Engineer: The target is cellulose synthase operon protein C from Gammaproteobacteria, possibly just one domain: MSARQDDSEAVGALGQAYSQRGDRARAVAQFEKALAMAPHSSSRDKWESLLKVNRYWLLIQQGDAALKANNLAQAERFYQQARAVDNTDSYAVLGLGGCGDGAQR

The starting antibody Fv is: VH: EVQLVESGGGLVQPGGSLRLSCATSGFTFSSYGMSWVRQPPGKALEWLGFIRSKRFGETTEYSASVKGRFSISRDNSQSILYLQMNTLRAEDSATYYCARIKRELYAMDYWGQGTSVTVSS VL: DIVMTQSPSSLAVSAGEKVTMSCKSSQSLLKSSLKLARLAWYQQKPGQSPKLLIYWAFLQYSGVPDRFTGSGSGTDFTLTINGVQAEDLAVYYCKQHVKGITFGGGTKLELK

Structure prediction before any mutation:
Amino acid sequence: MSARQDDSEAVGALGQAYSQRGDRARAVAQFEKALAMAPHSSSRDKWESLLKVNRYWLLIQQGDAALKANNLAQAERFYQQARAVDNTDSYAVLGLGGCGDGAQR
Amino acid sequence: EVQLVESGGGLVQPGGSLRLSCATSGFTFSSYGMSWVRQPPGKALEWLGFIRSKRFGETTEYSASVKGRFSISRDNSQSILYLQMNTLRAEDSATYYCARIKRELYAMDYWGQGTSVTVSS
Amino acid sequence: DIVMTQSPSSLAVSAGEKVTMSCKSSQSLLKSSLKLARLAWYQQKPGQSPKLLIYWAFLQYSGVPDRFTGSGSGTDFTLTINGVQAEDLAVYYCKQHVKGITFGGGTKLELK
Repeated sequence: MSARQDDSEAVGALGQAYSQRGDRARAVAQFEKALAMAPHSSSRDKWESLLKVNRYWLLIQQGDAALKANNLAQAERFYQQARAVDNTDSYAVLGLGGCGDGAQR
Repeated sequence: EVQLVESGGGLVQPGGSLRLSCATSGFTFSSYGMSWVRQPPGKALEWLGFIRSKRFGETTEYSASVKGRFSISRDNSQSILYLQMNTLRAEDSATYYCARIKRELYAMDYWGQGTSVTVSS
Repeated sequence: DIVMTQSPSSLAVSAGEKVTMSCKSSQSLLKSSLKLARLAWYQQKPGQSPKLLIYWAFLQYSGVPDRFTGSGSGTDFTLTINGVQAEDLAVYYCKQHVKGITFGGGTKLELK
């Protein structure tokens, strides 16, 4: 095995660790890097799937952060972007209606 | 560290009612959806319903087999999940499990030990 | 409603063998944008609660031995155990989470 391919598996493993801890931004960065390093890896399908899931949850996190900052328009834009990634998931579908604003519940 | 402990099982007559509790610890209960699953002796797992997290308005969904007879509720301040079972039938005899839903995985990642319910005359 | 069909209902193996078991859904478990199947596998040892093994059809949950692998997409899924050990004797369930939740009927793994 080439040293580059071994390096890509380590990068992918770090991405999985970030994903399991909920660090979506760092997980996305690691999976993008692993795919660029080894686009024909036997792990490619796994990394692509994890990349898509973490991109989805990153958008949800960004929407939640905007909502906490009372920026409702920005929050809904992030939730709309998340719905474009997966329109069947209740987090993105609920948008502002599902978030923990006591006045809105 | 995450723990789920069911209680409240027992013997009950047909047509009767029973409320099960699932005491939880080791995680932020209000942030997770929760599910009830039962298993009759020697038979397969059967999903009963779930209740969503506080973020999702704590809305519920039920299987067709128990809809209208069973209801799920949660007390986020005490970290307790409930199953109210009404109009019990012999076929409701089973071990009842509570389980935590990890939404990102679309899976139940932690399960309780179960509590036994027997419905007989 | 989504029907989950597992086969075989039971099988007997010797330690060290490779085994496969099937799970089929009546509808696709893939969702359009993510292309990930909402399919999980659970292990239930005698007298114990179920434990999560595999999520998204092929990803091992934390702490699950490498000998457990999942594959498939859409409607046809497989759980494989490469080198069965005595501790793997259990009933295995697949489960969908696209429309409510439905478990398959289970596959019981026994030691010859």

Where do they meet?

Analyst: On a largely helical surface. VH grips the region around target Asp89, Tyr91 and Leu94, while VL covers the helix bearing Lys46, Leu50 and Val53. Every structure and outcome here is a prediction, with no measurement behind it. Numbering is sequential along each chain. Binder residues carry VH or VL, and the rest are the target's. Each mutant is compared with its parent, the best design so far.

Engineer: Following VH Arg55Lys, how does binding compare with the parent's?

Analyst: It is predicted to be worse. In CDR-H2, VH Arg55 forms a salt bridge with Asp64 and rests against Tyr91. Lysine keeps the charge but is shorter and lacks the flat guanidinium group. The mutant has no reliable pose, so the cause is unclear.

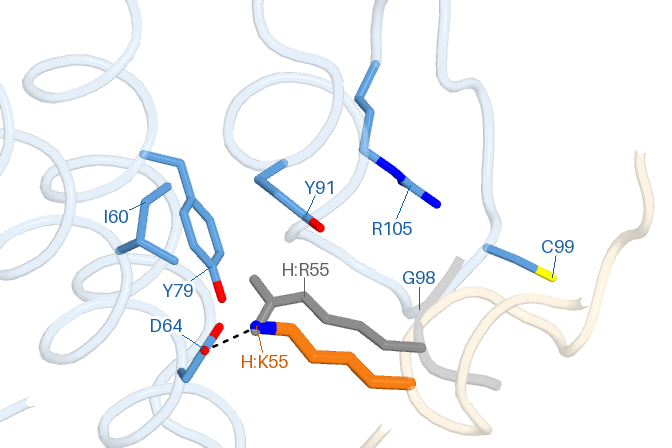
VH Arg55Lys near Asp64 and Tyr91, with the old side chain gray, the new one orange and target residues blue. Each close-up shows one of several predicted models, with close polar atoms joined by dashes; the text counts only contacts that most of the models share.

Engineer: Does VH Arg55Ala reduce affinity?

Analyst: Yes, predicted affinity falls. Alanine cannot pair with Asp64 and offers Tyr91 little surface. Those are plausible costs, though the complex is too uncertain to confirm them.

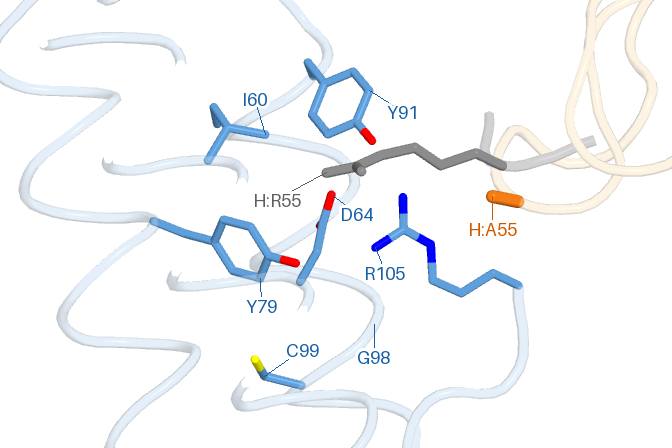
VH Arg55Ala with Asp64, Tyr79 and Tyr91.

Engineer: Describe how the mutant with VH Glu58Gly and VL Leu36Asp binds.

Analyst: More weakly than the parent, as modelled. VH Glu58 in CDR-H2 has no lasting contact, while VL Leu36 in CDR-L1 lies against Ser49 and Val53. One replacement adds backbone flexibility and the other puts a charge in place of a hydrophobe. No dependable pose emerges, and neither can be blamed individually.

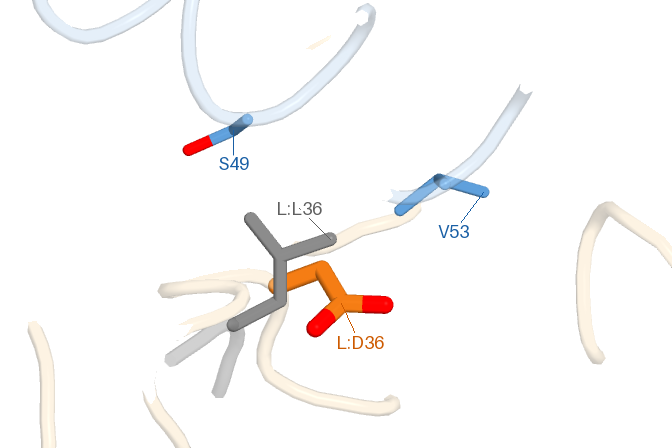
VL Leu36Asp with Ser49 and Val53.

Engineer: How do VH Arg55Asn and VH Lys102Arg together change affinity?

Analyst: They probably lower it, by the prediction. Neutral asparagine cannot keep the Asp64 salt bridge, and VH Lys102 in CDR-H3 only grazes Gln20 to begin with. The lost charge is a suspect, but the pose is unresolved and the two effects are inseparable.

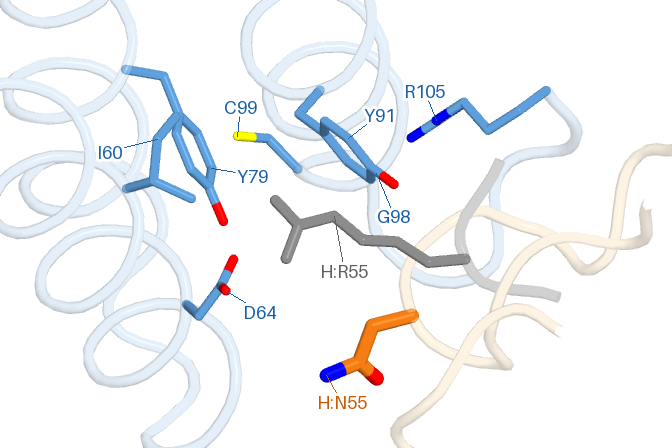
VH Arg55Asn with Asp64, Tyr79 and Tyr91.

Engineer: After VL Leu36His, how does binding compare?

Analyst: It is computed to be worse. A polar ring replaces the leucine beside Ser49 and Val53. Without a trustworthy pose, the contacts cannot say why that hurts.

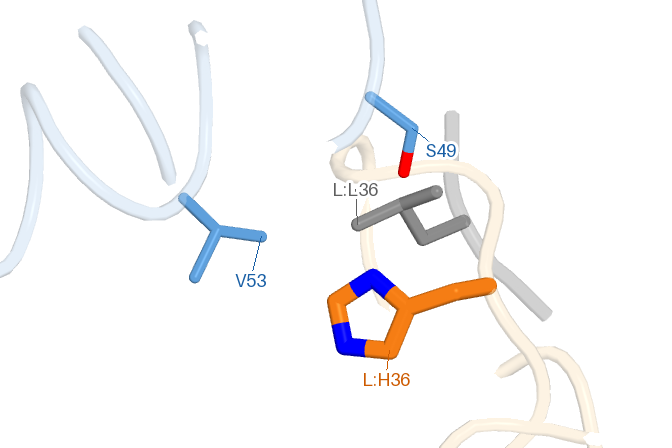
VL Leu36His with Ser49 and Val53.

Engineer: Does VL Phe58Met reduce affinity?

Analyst: No, predicted affinity seems steady. This CDR-L2 phenylalanine leans on Lys46. Methionine only brushes that residue, while VL Tyr61 gains contact with Gln20. The ring appears dispensable when another nonpolar side chain stands in.

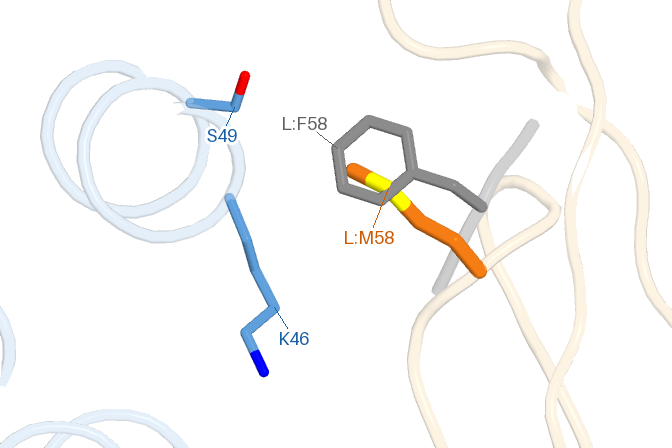
VL Phe58Met with Lys46 and Ser49.

Engineer: How does the VH Phe56Leu mutant bind?

Analyst: More tightly in the model, so it becomes the parent. Both side chains at this CDR-H2 position nestle against Ser90, Tyr91 and Leu94. Unchanged partners don't explain the gain, though the smaller, branched leucine may fit this patch more comfortably.

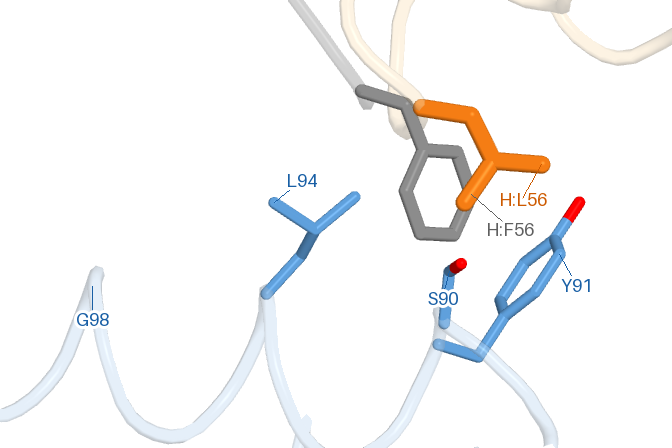
VH Phe56Leu with Ser90, Tyr91 and Leu94.

Engineer: What do VH Ser53Leu and VL Phe58Met do to affinity?

Analyst: They are expected to leave it about unchanged, and the parent stays. In CDR-H2, VH Leu53 presses on Tyr91, which serine hardly reaches. However, VL Met58 trades firm contact with Lys46 for glancing ones with Asp45, Lys46 and Ser49, and VL Trp56 loses Leu50. Gains and losses may cancel.

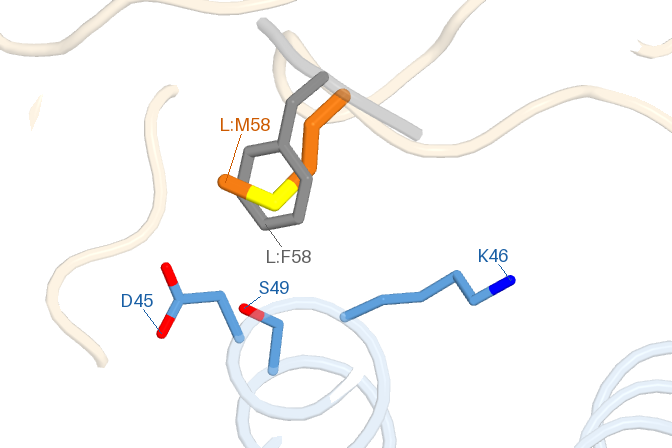
VL Phe58Met with Asp45, Lys46 and Ser49.

Engineer: Following VL Tyr55Phe and VL Leu59Tyr, how does binding compare?

Analyst: It is predicted to be far worse. VL Tyr55, a framework residue with no stable target contact, loses its hydroxyl. VL Leu59 in CDR-L2 sits against Lys46 and Leu50, where tyrosine may be too bulky. That is tentative, with two replacements and no credible pose.

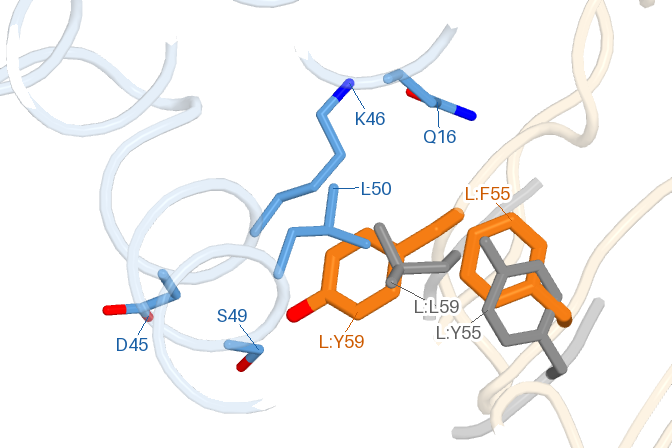
VL Leu59Tyr and VL Tyr55Phe with Gln16, Lys46 and Leu50.

Engineer: Does VL Leu34Met reduce affinity?

Analyst: No, computed affinity holds about level. In CDR-L1, the leucine touches Lys52 and Asp86. Flexible methionine keeps both, reaches Val53 and Tyr56, and adds a backbone hydrogen bond to Ser49. The extra contacts bring no clear benefit, so it is not kept.

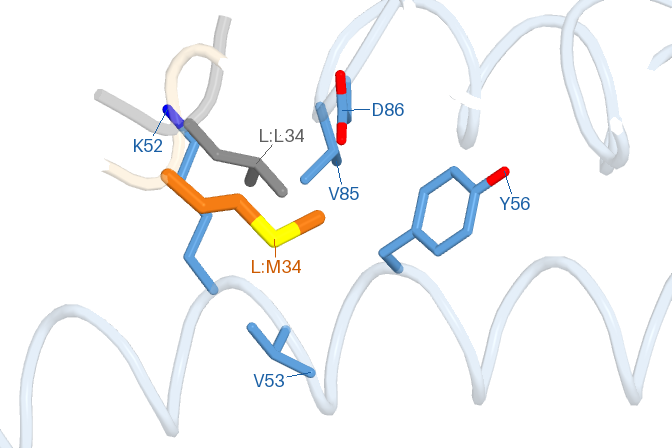
VL Leu34Met with Lys52, Val53, Tyr56 and Asp86.

Engineer: Describe how the VL Leu59Trp mutant binds.

Analyst: Far more weakly, as modelled. Leucine's fit against Lys46 and Leu50 gives way to an uncertain pose. Both mutants with a large aromatic here fare badly, which suggests limited room, and this one has no second replacement to share the blame.

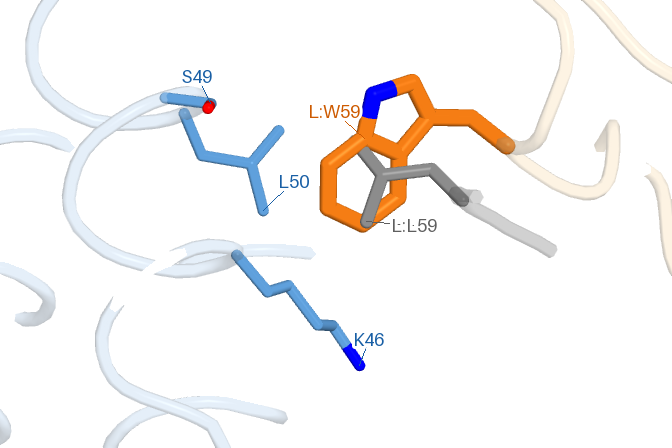
VL Leu59Trp with Lys46, Ser49 and Leu50.

Engineer: How does VL Leu36Asp alone change affinity?

Analyst: It raises predicted affinity greatly, giving a new parent. Aspartate only skims Ser49, which leucine lies against, but the pose shifts. VH Tyr106 now meets Trp57, VL Leu34 meets Tyr56, and VL Ala37 meets Val53. The benefit seems to come from this reseating, which a small, charged residue may permit where histidine does not. The earlier mutant containing this replacement also has VH Glu58Gly and lacks VH Leu56, and either difference could explain its decline.

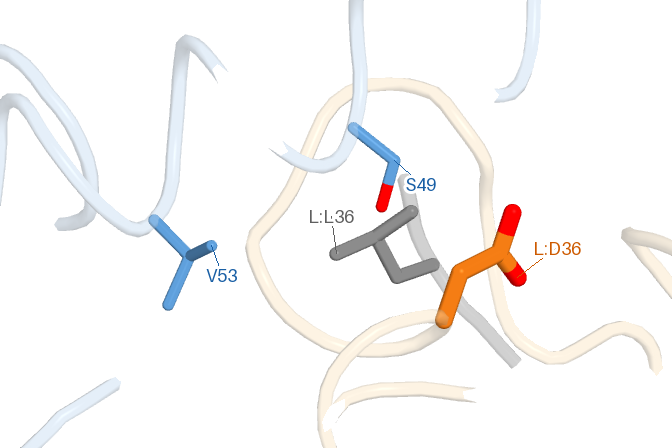
VL Leu36Asp with Ser49 and Val53.

Engineer: After VL Phe58Arg, how does binding compare?

Analyst: It is computed to be far worse. The phenylalanine now covers Lys46 and Leu50, and arginine would bring positive charge next to a lysine and a hydrophobe. That mismatch would fit methionine being tolerated in earlier parents, but no firm pose supports it.

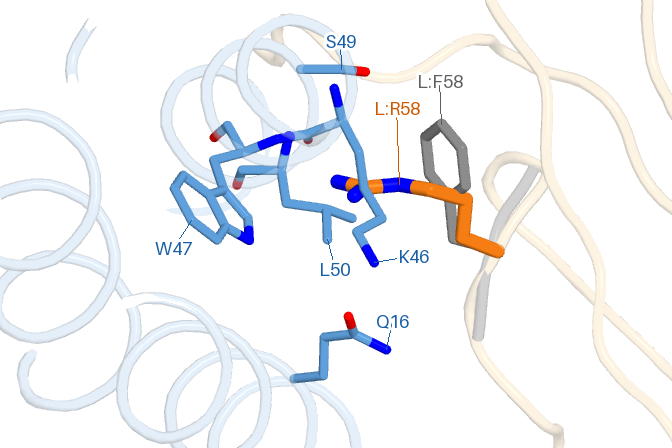
VL Phe58Arg, laid onto the parent's pose, with Lys46, Ser49 and Leu50.

Engineer: Do VL Lys31Arg and VL Arg38Asn reduce affinity?

Analyst: No, it seems steady in the prediction, and the parent stays. Both are in CDR-L1. VL Lys31 just grazes Lys52, while VL Arg38 forms salt bridges with Asp86 and Asp89. Neither new residue holds a contact. VH Arg55 gains a hydrogen bond to Tyr79, which may compensate, but the contacts don't fully explain why losing two bridges costs so little.

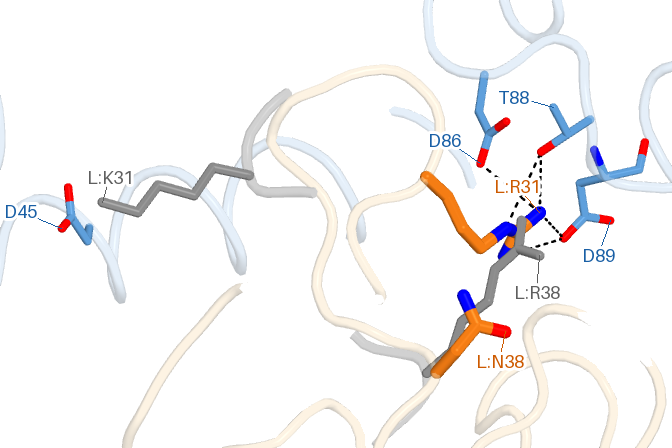
VL Arg38Asn and VL Lys31Arg with Asp86, Thr88 and Asp89.

Engineer: How does the mutant with VH Arg55Lys and VL Ser32Asn bind?

Analyst: It is predicted to bind more tightly and becomes the parent. VH Lys55 keeps the Asp64 salt bridge and the Tyr91 contact, and also settles against Gly95, hydrogen bonding to its backbone. In CDR-L1, VL Ser32 has a backbone hydrogen bond with Lys52, whereas asparagine only brushes Asn87. VL Arg38 gains a hydrogen bond to Thr88. Lysine alone sets the starting design back, so it may need the shifted pose or its partner replacement. Neither replacement earns separate credit.

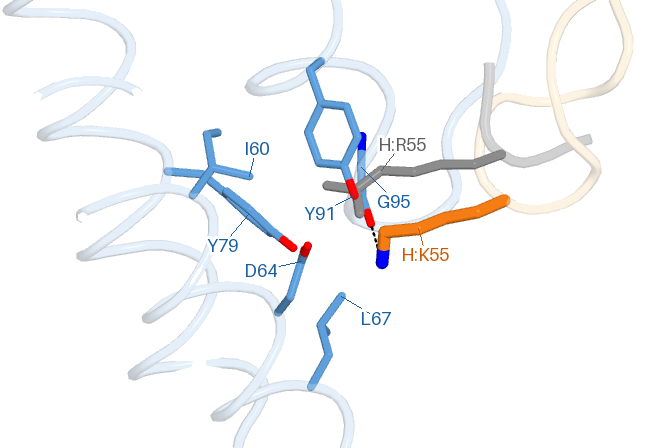
VH Arg55Lys with Asp64, Tyr91 and Gly95.

Engineer: How does VH Arg103Leu change affinity?

Analyst: It is expected to lower it sharply. This CDR-H3 arginine forms a salt bridge with Asp89, hydrogen bonds to Ser90 and lies along Tyr91. Leucine keeps only the Tyr91 contact. VH Lys55 also loses Gly95, and VH Tyr106 its hydrogen bond to Trp57, so arginine's polar tip seems to anchor the surrounding interface.

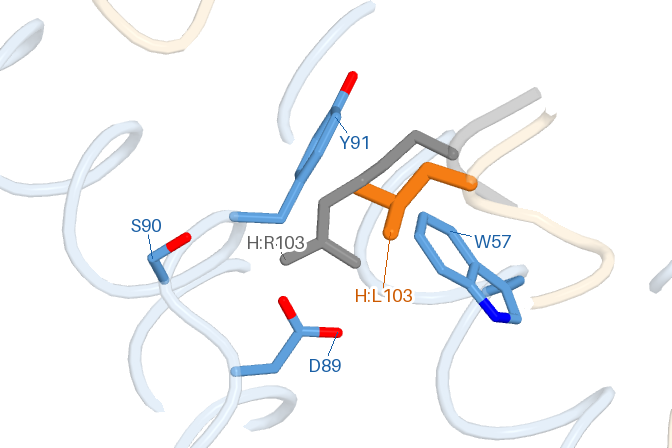
VH Arg103Leu with Trp57, Asp89, Ser90 and Tyr91.

Engineer: Following VH Leu56Asn, how does binding compare?

Analyst: It is modelled as worse. Leucine fits against Tyr91 and Leu94, while the similarly sized but polar asparagine only skims Leu94 and Gly95. The hydrogen bond from VH Lys55 to Gly95 goes too. Taken with the phenylalanine result, this suggests a preference for a medium hydrophobe.

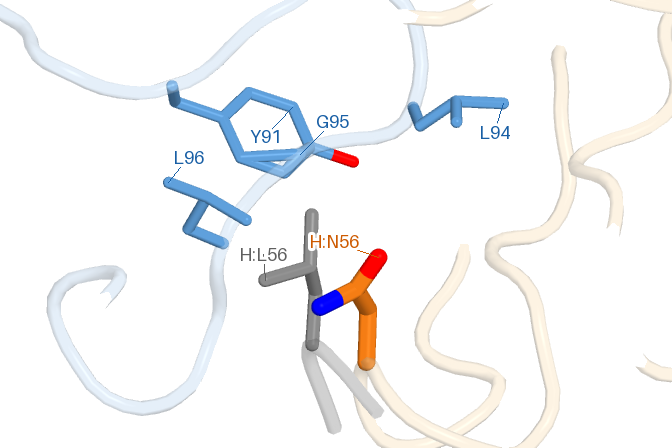
VH Leu56Asn with Tyr91, Leu94 and Gly95.

Engineer: Does VL Arg38Ser reduce affinity?

Analyst: Yes, predicted affinity drops. Short, neutral serine gives up the salt bridges to Asp86 and Asp89 and the hydrogen bond to Thr88. VH Lys55 also loses Gly95, and VH Tyr106 loses its packing against Asp89. Since the earlier mutant with asparagine here holds level, the arginine's value probably depends on its surroundings, which now include these added contacts.

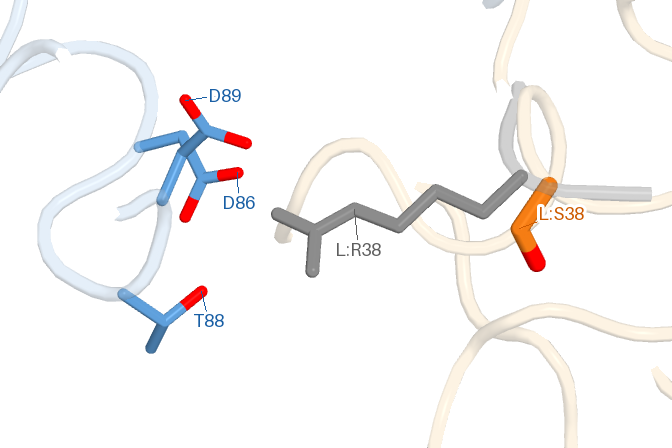
VL Arg38Ser with Asp86, Thr88 and Asp89.

Engineer: Which design comes out best overall?

Analyst: The one carrying VH Arg55Lys, VH Phe56Leu, VL Ser32Asn and VL Leu36Asp. It has a confidently modelled interface and is predicted to bind far better than the start: VH: EVQLVESGGGLVQPGGSLRLSCATSGFTFSSYGMSWVRQPPGKALEWLGFIRSKKLGETTEYSASVKGRFSISRDNSQSILYLQMNTLRAEDSATYYCARIKRELYAMDYWGQGTSVTVSS VL: DIVMTQSPSSLAVSAGEKVTMSCKSSQSLLKNSLKDARLAWYQQKPGQSPKLLIYWAFLQYSGVPDRFTGSGSGTDFTLTINGVQAEDLAVYYCKQHVKGITFGGGTKLELK

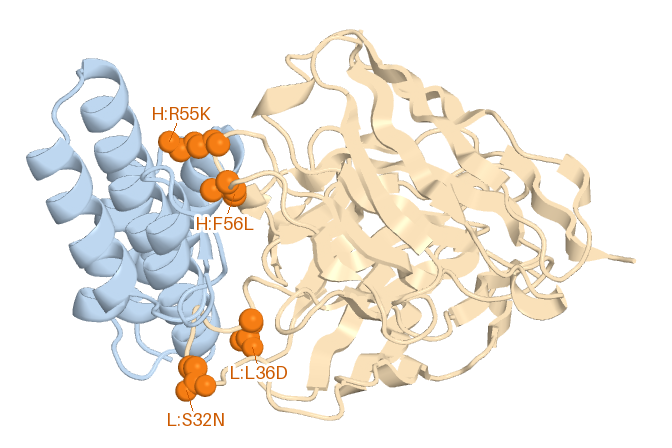
The whole final complex, with the target pale blue, the binder pale orange and side chains that differ from the start as orange spheres.

Engineer: What does this target want from a binder?

Analyst: The predictions favor positive charges facing its aspartates. VH Arg103 at Asp89 has the strongest support. VL Arg38 spans Asp86 and Asp89, though its importance varies with context. VH position 55 favors a basic residue for Asp64: arginine in the starting design, and lysine in the final one, alongside VL Asn32.

They also favor nonpolar side chains of suitable size: leucine at VH 56 against Tyr91 and Leu94, leucine at VL 59 against Leu50, phenylalanine or methionine at VL 58, and leucine or methionine at VL 34. VH Tyr106 on Trp57 and Asp89, and VL Trp56 on Leu50 and Val53, add aromatic contacts whose necessity is untested. At VL 36, aspartate is favored once VH Leu56 is present, apparently for the pose it allows.

The choices to avoid are large aromatics at VL 59, arginine at VL 58, histidine at VL 36, a polar residue at VH 56, and loss of charge at VH 55 or VH 103. Extra contacts alone do not guarantee a predicted gain, and a replacement that accompanies a decline in one parent can be part of an improvement in another.